# Reading a charged helical surface: an antibody against Rpo4

The target is Rpo4, a subunit of the archaeal DNA-directed RNA polymerase; the sequence shown may be one domain of it. Structures and binding outcomes alike are computed here, none measured.

Target sequence: MAKIKRMDPITTAEARTLLEREEENLNTFQEDVLRYLRKFSKLGEEKAKELVERLEKDFNIDKYVAVQIVNIMPEDVNTLKVLLPTGLLISEDTLKKIVDVISEYREK

The binder is an antibody Fv, with a heavy chain (HC) and a light chain (LC). Its CDR loops are labelled H1 to H3 and L1 to L3. Binder residues carry the prefix HC or LC, all other numbered residues belong to the target, and numbering runs sequentially along each chain.

Starting sequence: VH: QVQLQESGAEVMKPGASVKISCKATGYTSTSNFMEWVKQRPGHGLEWIGEIVPDDGDTYYNEKFKGKATFTADTSSNTAYMQLSSLTSEDSAVYYCARRVNGIPYWGQGTTLTVSS VL: DIELTQSPATLSVTPGDSVSLSCRASQSVGTSLHWYQQKSHESPRLLIKYVNMLESGIPSRFSGSGSGTDFTLSINSVETEDFGMYFCQQVRSNPRTFGGGTKLEIK

Folding the sequences together gives this model.
């Protein structure tokens, strides 16, 4: 049984990149996972990592929550609210800023 | 701490092309945006566009399409802007800026003079 | 393109005065509005991001307010180092655009 030494969340974009680097060496299961990640990943790896860091730094959002926000890329305040833990209180003004920050990373 | 060094001032003739360089030091990430901004006296600041050096993704302000071309050399952490078919309207100070976590770090500016 | 109109073009004040600088957008930019200071022969310096988020190292006498289309930069008790140009920038839509600037000068 492998021993887990550390478990940090990564975005779907990061997971996609990890598998793409080894694409010629993937087994059938890993190929299916990569196909899924290509379909649902919304940002490139480096942009996703940066956006997670901005959410943590500028808005003091826990890393696990920030990764989930970046994986979903909510388009409005109501969708963003659904991703927040119960009992986490963030002002409407701050929620609007978060949505606007996310919109900077959408492809045009 | 991020620092940007732009290439030195240029004096050019109409019709020529020029390539302005912007070298970043103080970090290793190439995924941050590099922006370019034009400033002329009386015309304020004009955003020319941006490049992500890592993947070469670019966006040009429509006003500068055909005038400006962005490239990047990730091995040297240097971004470039080429301005083609120079006219007197291109005489300005040109800034590069590197956005790191949403915070722009500006170069010192490159003065371009196009004399006819 | 989203046009930003700054007023007044020039504001002449005495150190110690409190001032407000206006930035009006041609259409809503939500909260995607930043303020810069530029002194003579220097690069622009970010003061405030997203309307009212004060950048690290910027004195607390600077503040921002507004939303949508109308924005204000306020300086409480202007100091001599505050004289220079002030620009707003919208980052909601590409191309990013700047206002024409307000010159803050000594009376």
């Amino acid at each position: 049984m492998a021993k887990i030494k550390r478990m940090d969340p990564i975005t779907t974009a990061e997971a996609r990149t990890l598998l793409e680097r080894e694409e010629e060496n993937l087994n059938t299961f890993q190929e299916d996972v990569l196909r899924y990640l290509r379909k649902f990943s919304k940002l490139g790896e480096e942009k996703a990592k940066e956006l997670v860091e901005r959410l943590e730094k500028d808005f003091n959002i826990d890393k696990y929550v920030a990764v989930q926000i970046v994986n979903i890329m909510p388009e409005d305040v109501n969708t963003l609210k659904v991703l927040l833990p119960t009992g986490l209180l963030i002002s409407e003004d701050t929620l609007k800023k978060i949505v606007d920050v996310i919109s900077e990373y959408r492809e045009k | 701490q991020v620092q940007l060094q732009e290439s030195g001032a240029e004096v050019m003739k109409p019709g020529a092309s020029v390539k302005i360089s912007c070298k970043a030091t103080g970090y290793t990430s190439t995924s941050n945006f590099m922006e370019w901004v034009k400033q002329r006296p009386g015309h304020g600041l004009e955003w020319i566009g941006e490049i992500v050096p890592d993947d070469g993704d670019t966006y040009y302000n429509e006003k500068f399409k055909g005038k400006a071309t962005f490239t990047a050399d990730t091995s040297s952490n240097t971004a470039y802007m080429q301005l083609s078919s120079l006219t007197s309207e291109d005489s300005a100070v040109y800034y590069c800026a590197r956005r790191v976590n949403g915070i722009p770090y500006w170069g010192q500016g490159t003065t371009l003079t196009v004399s006819s | 393109d989203i046009e930003l109109t700054q007023s007044p073009a020039t504001l002449s004040v005495t150190p110690g005065d409190s001032v407000s600088l206006s930035c009006r957008a041609s259409q809503s930019v939500g909260t995607s509005l930043h303020w810069y200071q530029q002194k003579s022969h220097e690069s622009p310096r970010l003061l405030i991001k997203y309307v009212n988020m004060l950048e690290s190292g910027i004195p607390s006498r600077f503040s921002g307010s507004g939303s949508g289309t109308d924005f204000t930069l306020s300086i409480n008790s202007v100091e001599t180092e505050d004289f220079g140009m002030y620009f707003c920038q919208q980052v909601r839509s590409n191309p990013r655009t700047f206002g024409g600037g307000t010159k803050l000068e000594i009376k």

The site poses a problem of mixed charge. Its helices bring acids (E45, E46, E50, E53, D58, D100, E104) close to bases (K47, K49, R54, K57, K97), with only a few greasy or aromatic residues, such as F59, V101 and Y105, among them. A side chain that pleases one neighbour may offend the next. In the starting model the heavy chain faces the stretch from E46 to R54, while the light chain covers D58, F59 and the helix from K97 to E104. Each trial below alters the parent sequence, meaning the best design so far.

## Trial 1: LC S32D

Problem: Could you be kind and say whether, after LC S32D in CDR-L1, the binder is predicted to attach to the target better than before?

Solution: No, it is predicted to attach far less well, and the parent sequence stands. LC S32 is small and neutral and only grazes D100. The variant has no dependable modelled pose, so its new contacts are unknown. A likely reason is charge: the substitution sets an acid near the acidic D100.

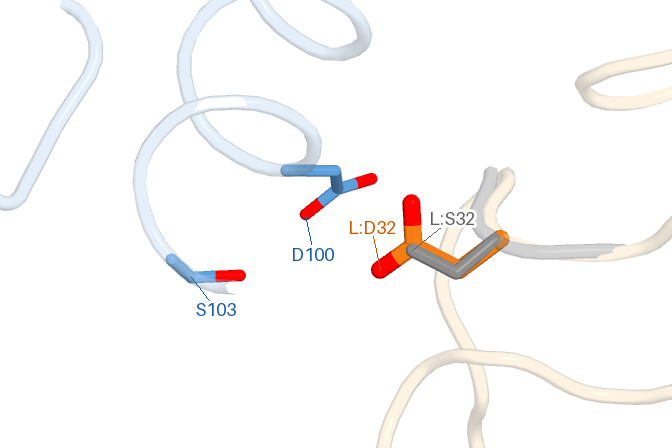
Close-up of LC S32D laid onto the earlier pose, with the old side chain gray, the new one orange, and target residues D100 and S103 blue. Each close-up shows one of several predicted models, with close polar atoms joined by dashes; only those that persist from model to model count as bonds in the text.

## Trial 2: HC S31G

Problem: Statement: HC S31G, in CDR-H1, would impair the predicted recognition of the target. True?

Solution: Not true; predicted recognition stays about steady, and the parent sequence is kept. HC S31 packs against E46, whereas glycine, with no side chain, makes only faint contact with E46 and E50. Elsewhere HC F33 now packs on K47 and Y105, though HC D54 comes close to E46, acid facing acid. The new packing perhaps offsets what the serine gave.

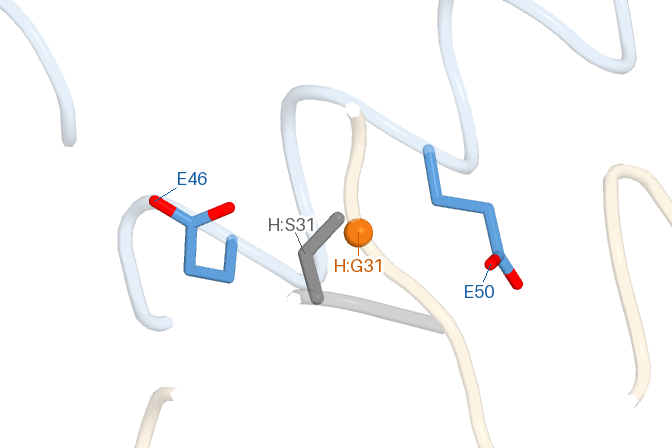
Close-up of HC S31G, the old binder laid onto the new pose, with target residues E46 and E50.

## Trial 3: HC R99Y with LC Y50V

Problem: Could HC R99Y in CDR-H3 and LC Y50V in CDR-L2, made together, cost the binder some of its predicted grip on the target?

Solution: Yes, the predicted grip loosens greatly, and the parent sequence stays. In the parent, LC Y50 hydrogen-bonds to R54 and E104 and packs on K97 and V101, while HC R99 has no steady contact. The variant lacks a trustworthy pose. Valine cannot make tyrosine's side-chain hydrogen bonds, which probably hurts, but the trial does not separate the two substitutions.

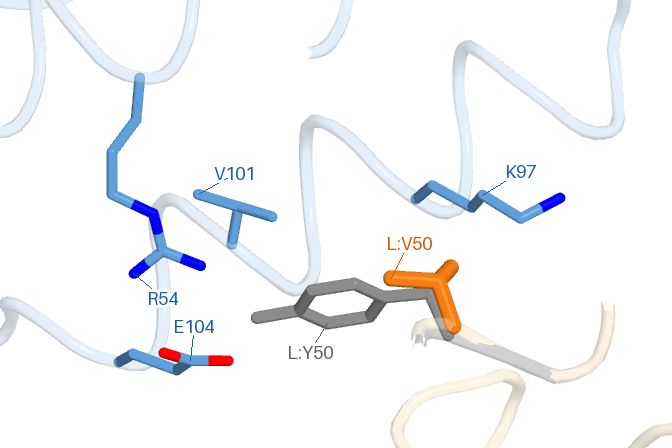
Close-up of LC Y50V laid onto the earlier pose, with target residues R54, K97, V101 and E104.

## Trial 4: HC G102D with LC N52Q

Problem: Could you be kind and say whether, after HC G102D in CDR-H3 and LC N52Q in CDR-L2, the binder is predicted to attach to the target better than before?

Solution: No, it is predicted to attach far less well, so the parent sequence is unchanged. HC G102 lightly touches R54, and LC N52 hydrogen-bonds to K97. Glutamine keeps asparagine's amide on a longer chain, and an acid near R54 might even look attractive. With no reliable pose for the variant, the contacts do not explain the loss or say which substitution matters more.

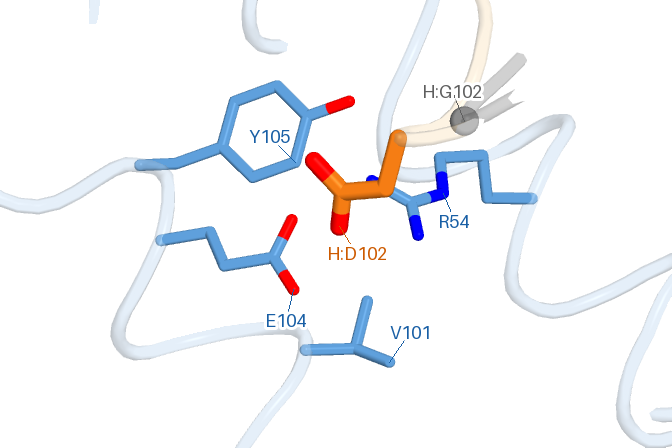
Close-up of HC G102D laid onto the earlier pose, with target residues R54, V101, E104 and Y105.

## Trial 5: HC S31K with HC D57E

Problem: Statement: HC S31K in CDR-H1 and HC D57E in CDR-H2, together, would impair the predicted recognition of the target. True?

Solution: True, recognition is predicted to be impaired, and the parent sequence holds. HC S31 packs on E46, and HC D57 forms a salt bridge with K47. On charge alone both substitutions look reasonable: lysine could suit E46, and glutamate keeps the negative charge opposite K47. Both new side chains are longer, so fit may be the difficulty, but the model offers no confident placement to test that.

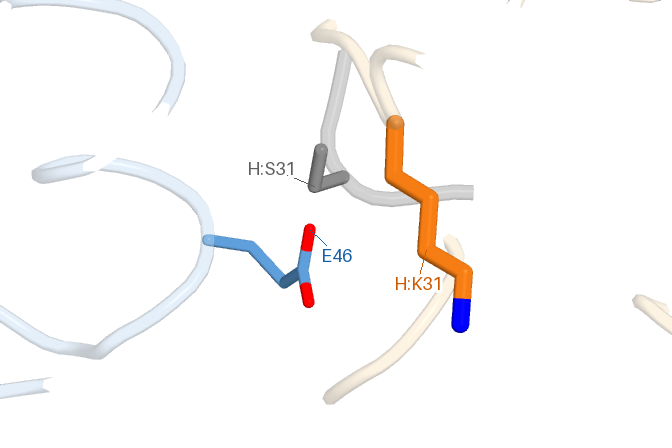
Close-up of HC S31K laid onto the earlier pose, with target residue E46.

## Trial 6: HC G102P

Problem: Could HC G102P, in CDR-H3, cost the binder some of its predicted grip on the target?

Solution: No, the predicted grip tightens, and this variant becomes the parent sequence. The proline itself does little, exchanging a light touch on R54 for light touches on K57 and D58. The whole pose shifts, however: HC S31 now hydrogen-bonds to E50 and packs on it, and HC F33 packs on E46. The benefit therefore seems to come through neighbouring residues rather than through the proline's own contacts.

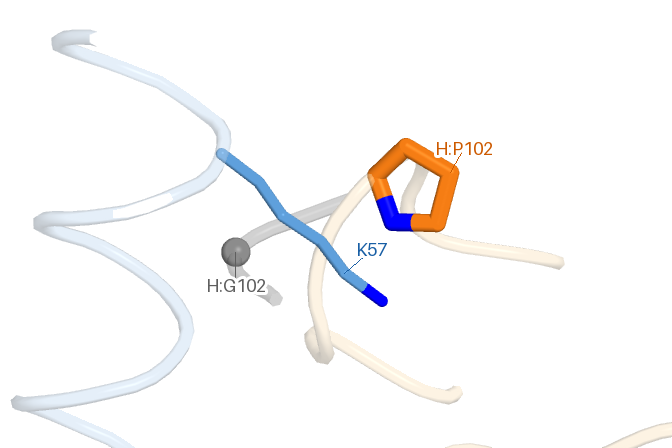
Close-up of HC G102P, the old binder laid onto the new pose, with target residue K57.

## Trial 7: HC S31N

Problem: Could you be kind and say whether, after HC S31N in CDR-H1, the binder is predicted to attach to the target better than before?

Solution: No, it is predicted to attach less well, and the parent sequence stays. The serine's hydrogen bond to E50 and its packing there give way to faint contacts with E46, K49 and E50. HC F33 also loses its packing on E46. Asparagine is polar too, so polarity alone is not enough; its larger size may suit this spot less.

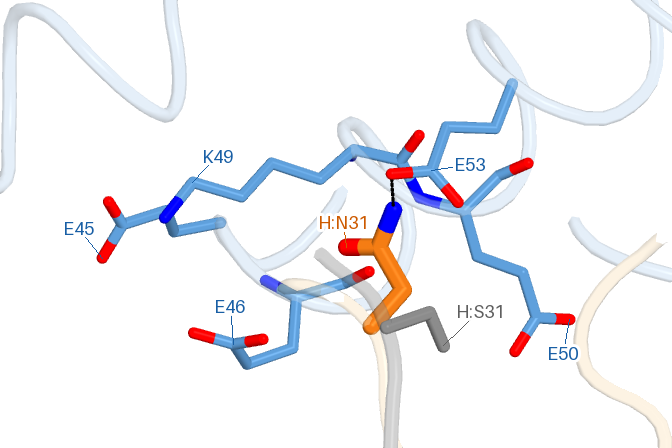
Close-up of HC S31N, with target residues E45, E46, K49, E50 and E53.

## Trial 8: HC F33K with HC N101D and LC R92T

Problem: Statement: HC F33K in CDR-H1, HC N101D in CDR-H3 and LC R92T in CDR-L3, together, would impair the predicted recognition of the target. True?

Solution: True, recognition is predicted to be badly impaired, and the parent sequence remains. HC F33 packs on E46, K47 and E50, HC N101 brushes K57, and LC R92 forms a salt bridge with D100. Threonine has no charge with which to keep that bridge, and lysine brings a positive charge towards K47. Either could contribute, but the variant has no dependable pose and the three substitutions are not separated.

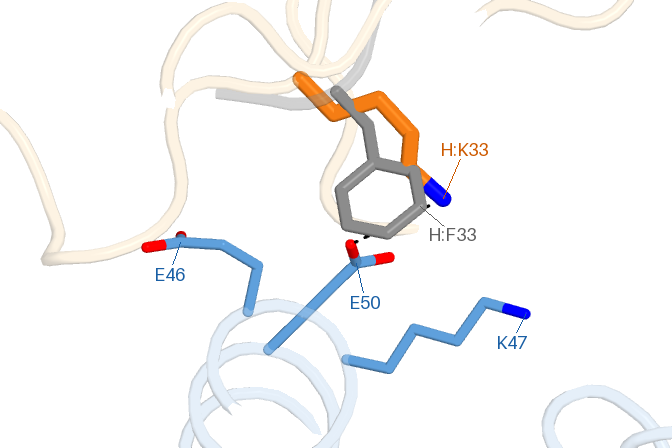
Close-up of HC F33K, with target residues E46, K47 and E50.

## Trial 9: LC R96Y

Problem: Could LC R96Y, in CDR-L3, cost the binder some of its predicted grip on the target?

Solution: Yes, the predicted grip loosens greatly, and the parent sequence is retained. LC R96 forms a salt bridge with E104, although it also lies near R54, a like charge. Tyrosine is neutral and cannot replace the salt bridge, which is the likeliest reason for the loss. The variant's own contacts cannot be read, since its pose is not confident.

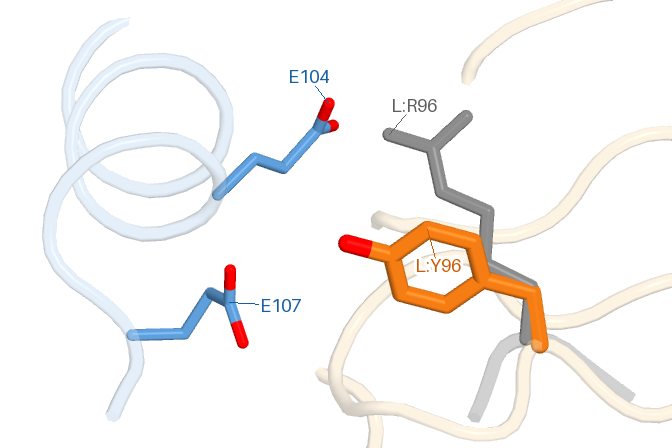
Close-up of LC R96Y laid onto the earlier pose, with target residues E104 and E107.

## Trial 10: HC V52I with HC D54T

Problem: Could you be kind and say whether, after HC V52I and HC D54T, both in CDR-H2, the binder is predicted to attach to the target better than before?

Solution: Yes, it is predicted to attach better, and the double variant becomes the parent sequence. HC V52 packs on E46, and isoleucine, slightly larger and equally greasy, does the same. HC D54 packs on E46 too, but as one acid beside another; threonine hydrogen-bonds to E46 instead. Relief from that repulsion is a plausible reason, though the substitutions are not tested apart.

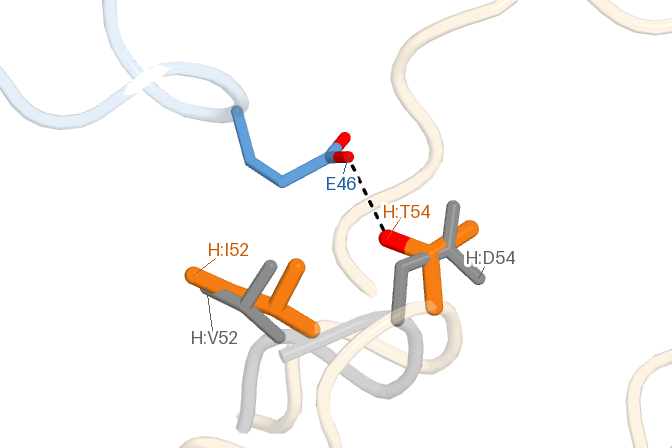
Close-up of HC D54T and HC V52I, with target residue E46.

## Trial 11: HC V100H with LC K49Y

Problem: Statement: HC V100H in CDR-H3 and LC K49Y, in the light-chain framework, would together impair the predicted recognition of the target. True?

Solution: True, recognition is predicted to be impaired, and the parent sequence stands. LC K49 forms a salt bridge with D58, while tyrosine there finds no steady contact. HC V100 lightly touches E50, E53 and R54; histidine keeps only the touch on R54. LC Y50 also stops packing on F59. Losing the positive charge opposite D58 probably matters, but the histidine may share the blame.

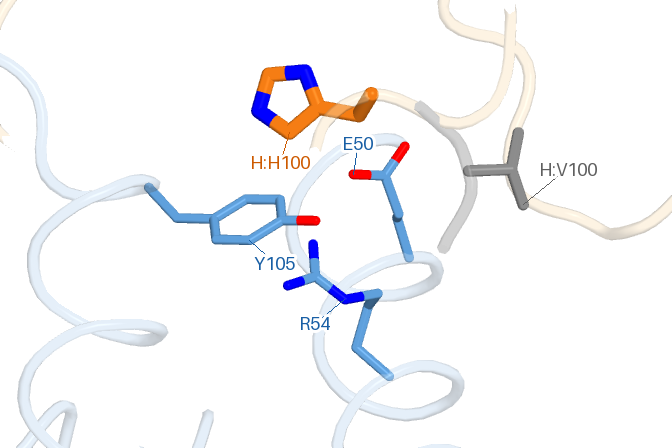
Close-up of HC V100H, the old binder laid onto the new pose, with target residues E50, R54 and Y105.

## Trial 12: HC N101R

Problem: Could HC N101R, in CDR-H3, cost the binder some of its predicted grip on the target?

Solution: No, the predicted grip stays about as before, and the parent sequence is kept. HC N101 packs on K57, whereas arginine only skims K57 and D58. A positive side chain between a base and an acid may gain from one roughly what it loses to the other.

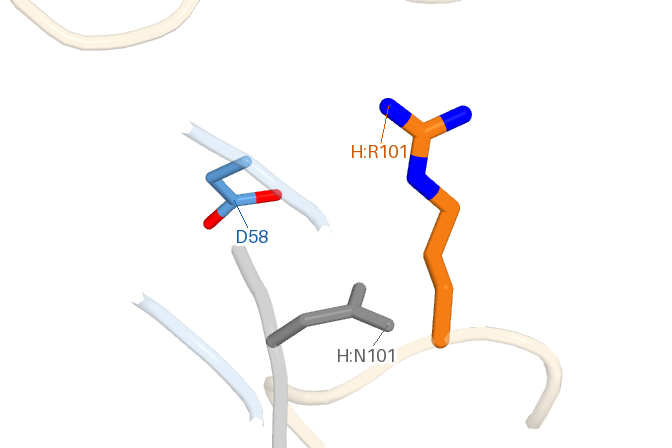
Close-up of HC N101R, the old binder laid onto the new pose, with target residue D58.

## Trial 13: HC F33K

Problem: Could you be kind and say whether, after HC F33K alone in CDR-H1, the binder is predicted to attach to the target better than before?

Solution: No, it is predicted to attach far less well, and the parent sequence stays. HC F33 packs on K47 and E50. Lysine still packs on E50 but gives up K47, which carries its own positive charge, so repulsion is a reasonable inference. This single substitution shows that lysine here is enough for a large predicted loss, which bears on Trial 8, though its companions there may have added harm.

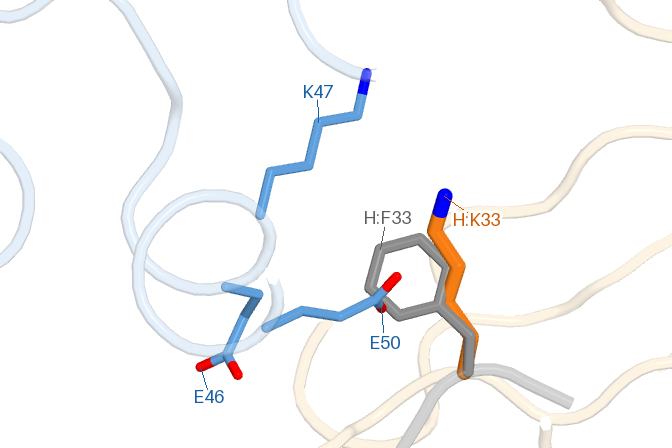
Close-up of HC F33K, with target residues E46, K47 and E50.

## Trial 14: HC F33I with HC D55E

Problem: Statement: HC F33I in CDR-H1 and HC D55E in CDR-H2, together, would impair the predicted recognition of the target. True?

Solution: Not true; recognition is predicted to improve, and this pair enters the parent sequence. Isoleucine keeps a greasy side chain at position 33, packing on E46 and K47. HC D55 merely brushes E46, whereas the longer glutamate packs on it and hydrogen-bonds to the backbone of E45 and E46, despite lying near E45's like charge. HC E50 also gains a salt bridge with K47. The extra reach of glutamate may help, but the credit cannot be divided.

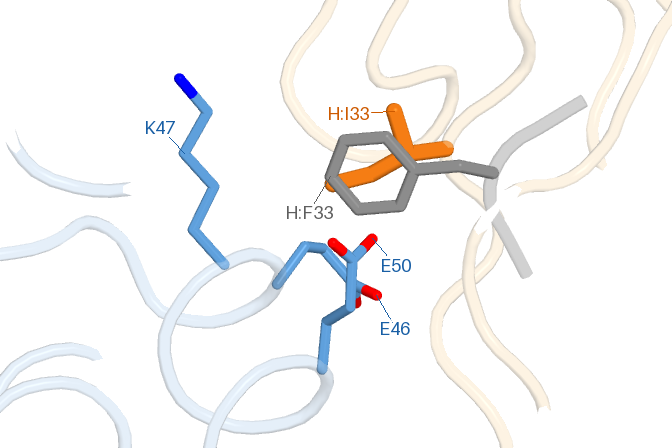
Close-up of HC F33I, with target residues E46, K47 and E50.

## Trial 15: HC Y59I with HC N101P and LC R96K

Problem: Could HC Y59I in CDR-H2, HC N101P in CDR-H3 and LC R96K in CDR-L3, together, cost the binder some of its predicted grip on the target?

Solution: No, the predicted grip tightens, and the triple variant becomes the parent sequence. HC I59 packs on K108, which the tyrosine only grazed. HC P101 packs on E53 and K57, where asparagine had no steady contact. LC K96 keeps the positive charge but merely touches E104, losing arginine's salt bridge. The added heavy-chain packing perhaps outweighs that loss, though no single substitution can claim the gain.

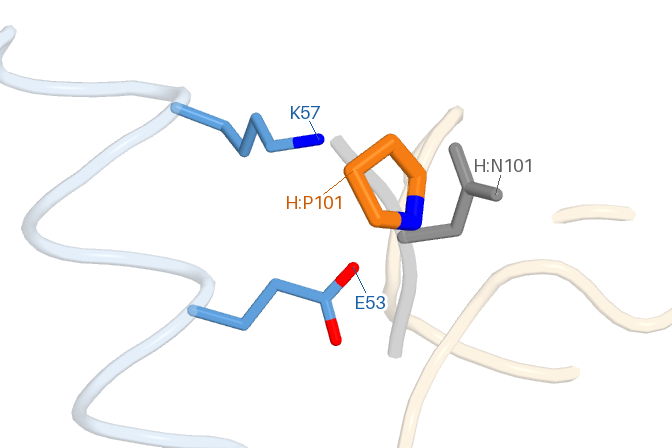
Close-up of HC N101P, with target residues E53 and K57.

## Trial 16: HC S31G with HC I103D

Problem: Could you be kind and say whether, after HC S31G in CDR-H1 and HC I103D in CDR-H3, the binder is predicted to attach to the target better than before?

Solution: No, it is predicted to attach about as before, so the parent sequence is unchanged. Glycine gives up the serine's hydrogen bond to E50 and its packing there, and HC D103 loses faint contacts with R54 and D58. HC S29 also loses a hydrogen bond to E53. HC P101 moves its packing from K57 to E50, HC P102 gains packing on K57, and HC V100 leaves E50. The losses look larger than the gains, so the contacts do not fully explain the steady outcome.

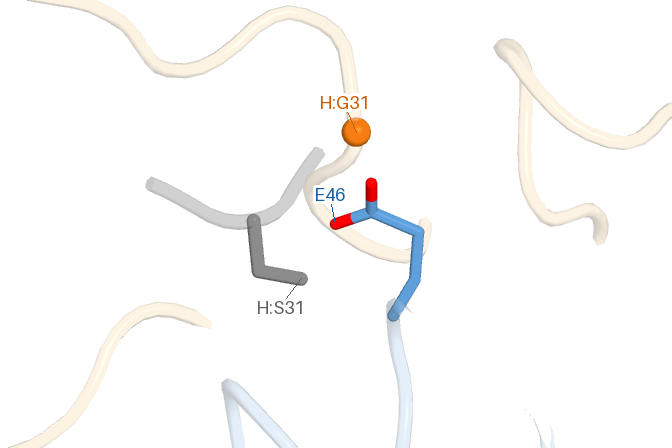
Close-up of HC S31G, the old binder laid onto the new pose, with target residue E46.

## Trial 17: HC I33D with LC K49H

Problem: Statement: HC I33D in CDR-H1 and LC K49H, in the light-chain framework, would together impair the predicted recognition of the target. True?

Solution: True, recognition is predicted to be badly impaired, and the parent sequence holds. HC I33 packs on E46, K47 and E50; aspartate instead sits near E50 as a like charge. LC H49 still packs on D58 but loses lysine's salt bridge. HC R99 also loses its salt bridge with E50. Acid against acid at position 33 is a likely cause, with an unknown share due to LC K49H.

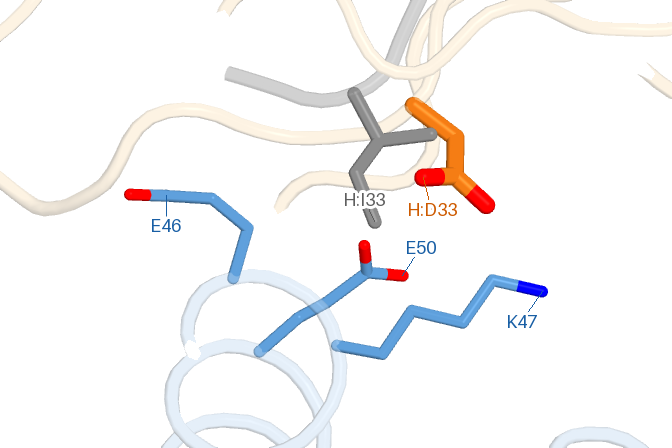
Close-up of HC I33D, with target residues E46, K47 and E50.

## Trial 18: HC S29H with LC R92K and LC N94W

Problem: Could HC S29H in CDR-H1, with LC R92K and LC N94W in CDR-L3, cost the binder some of its predicted grip on the target?

Solution: Yes, the predicted grip loosens, and the parent sequence is retained. HC S29 gives up its hydrogen bond to E53, though HC T30 gains packing there. LC K92 only touches D100, without arginine's salt bridge. LC W94 still packs on E107 but loses two hydrogen bonds: one from the binder's backbone to E107, one from the asparagine side chain to the backbone of K108. The lost polar contacts fit the outcome, but the three substitutions are not separated.

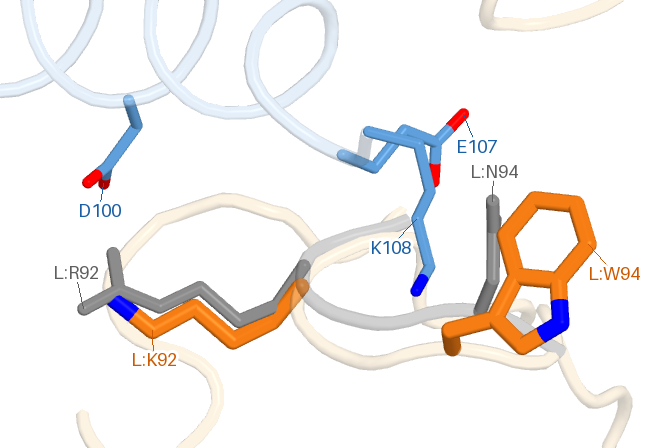
Close-up of LC N94W and LC R92K, with target residues D100, E107 and K108.

## The best design and what the site wants

The overall best is the parent sequence set in Trial 15. It is predicted to bind far better than the start, with a confident modelled interface. It carries HC F33I, V52I, D54T, D55E, Y59I, N101P and G102P, and LC R96K.

Final sequence: VH: QVQLQESGAEVMKPGASVKISCKATGYTSTSNIMEWVKQRPGHGLEWIGEIIPTEGDTIYNEKFKGKATFTADTSSNTAYMQLSSLTSEDSAVYYCARRVPPIPYWGQGTTLTVSS VL: DIELTQSPATLSVTPGDSVSLSCRASQSVGTSLHWYQQKSHESPRLLIKYVNMLESGIPSRFSGSGSGTDFTLSINSVETEDFGMYFCQQVRSNPKTFGGGTKLEIK

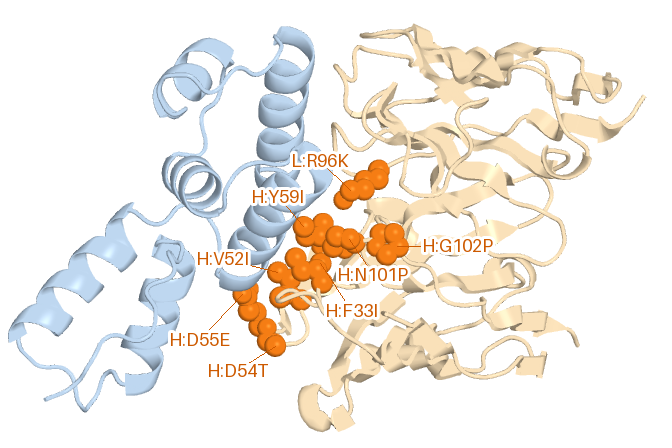
The whole final complex, target pale blue and binder pale orange, with the side chains that differ from the start as orange spheres.

The predictions favor a greasy side chain at HC 33, over E46, K47 and E50: phenylalanine and isoleucine both serve, lysine alone does great harm, and aspartate fails in company. HC 31 favors something small. Serine and glycine come out about level, while asparagine falls short, as does lysine when paired with HC D57E. Around E46, threonine at HC 54 and glutamate at HC 55 belong to improved designs, as do isoleucine at HC 52 and HC 59 and proline at HC 101, each with partners that share the credit. Proline at HC 102 earns its gain alone.

The light chain mostly needs positive charge opposite acids: lysine at LC 49 for D58, arginine at LC 92 for D100, and arginine or lysine at LC 96 near E104. Of these, only the harm of tyrosine at LC 96 is shown in isolation. LC Y50, N52 and N94 supply polar contacts worth keeping, although their replacements were only tried in combination.

What to avoid is chiefly an acid where the target is acidic, as LC S32D suggests, or a base against K47. Matching charge is still no guarantee, because size and fit also seem to count.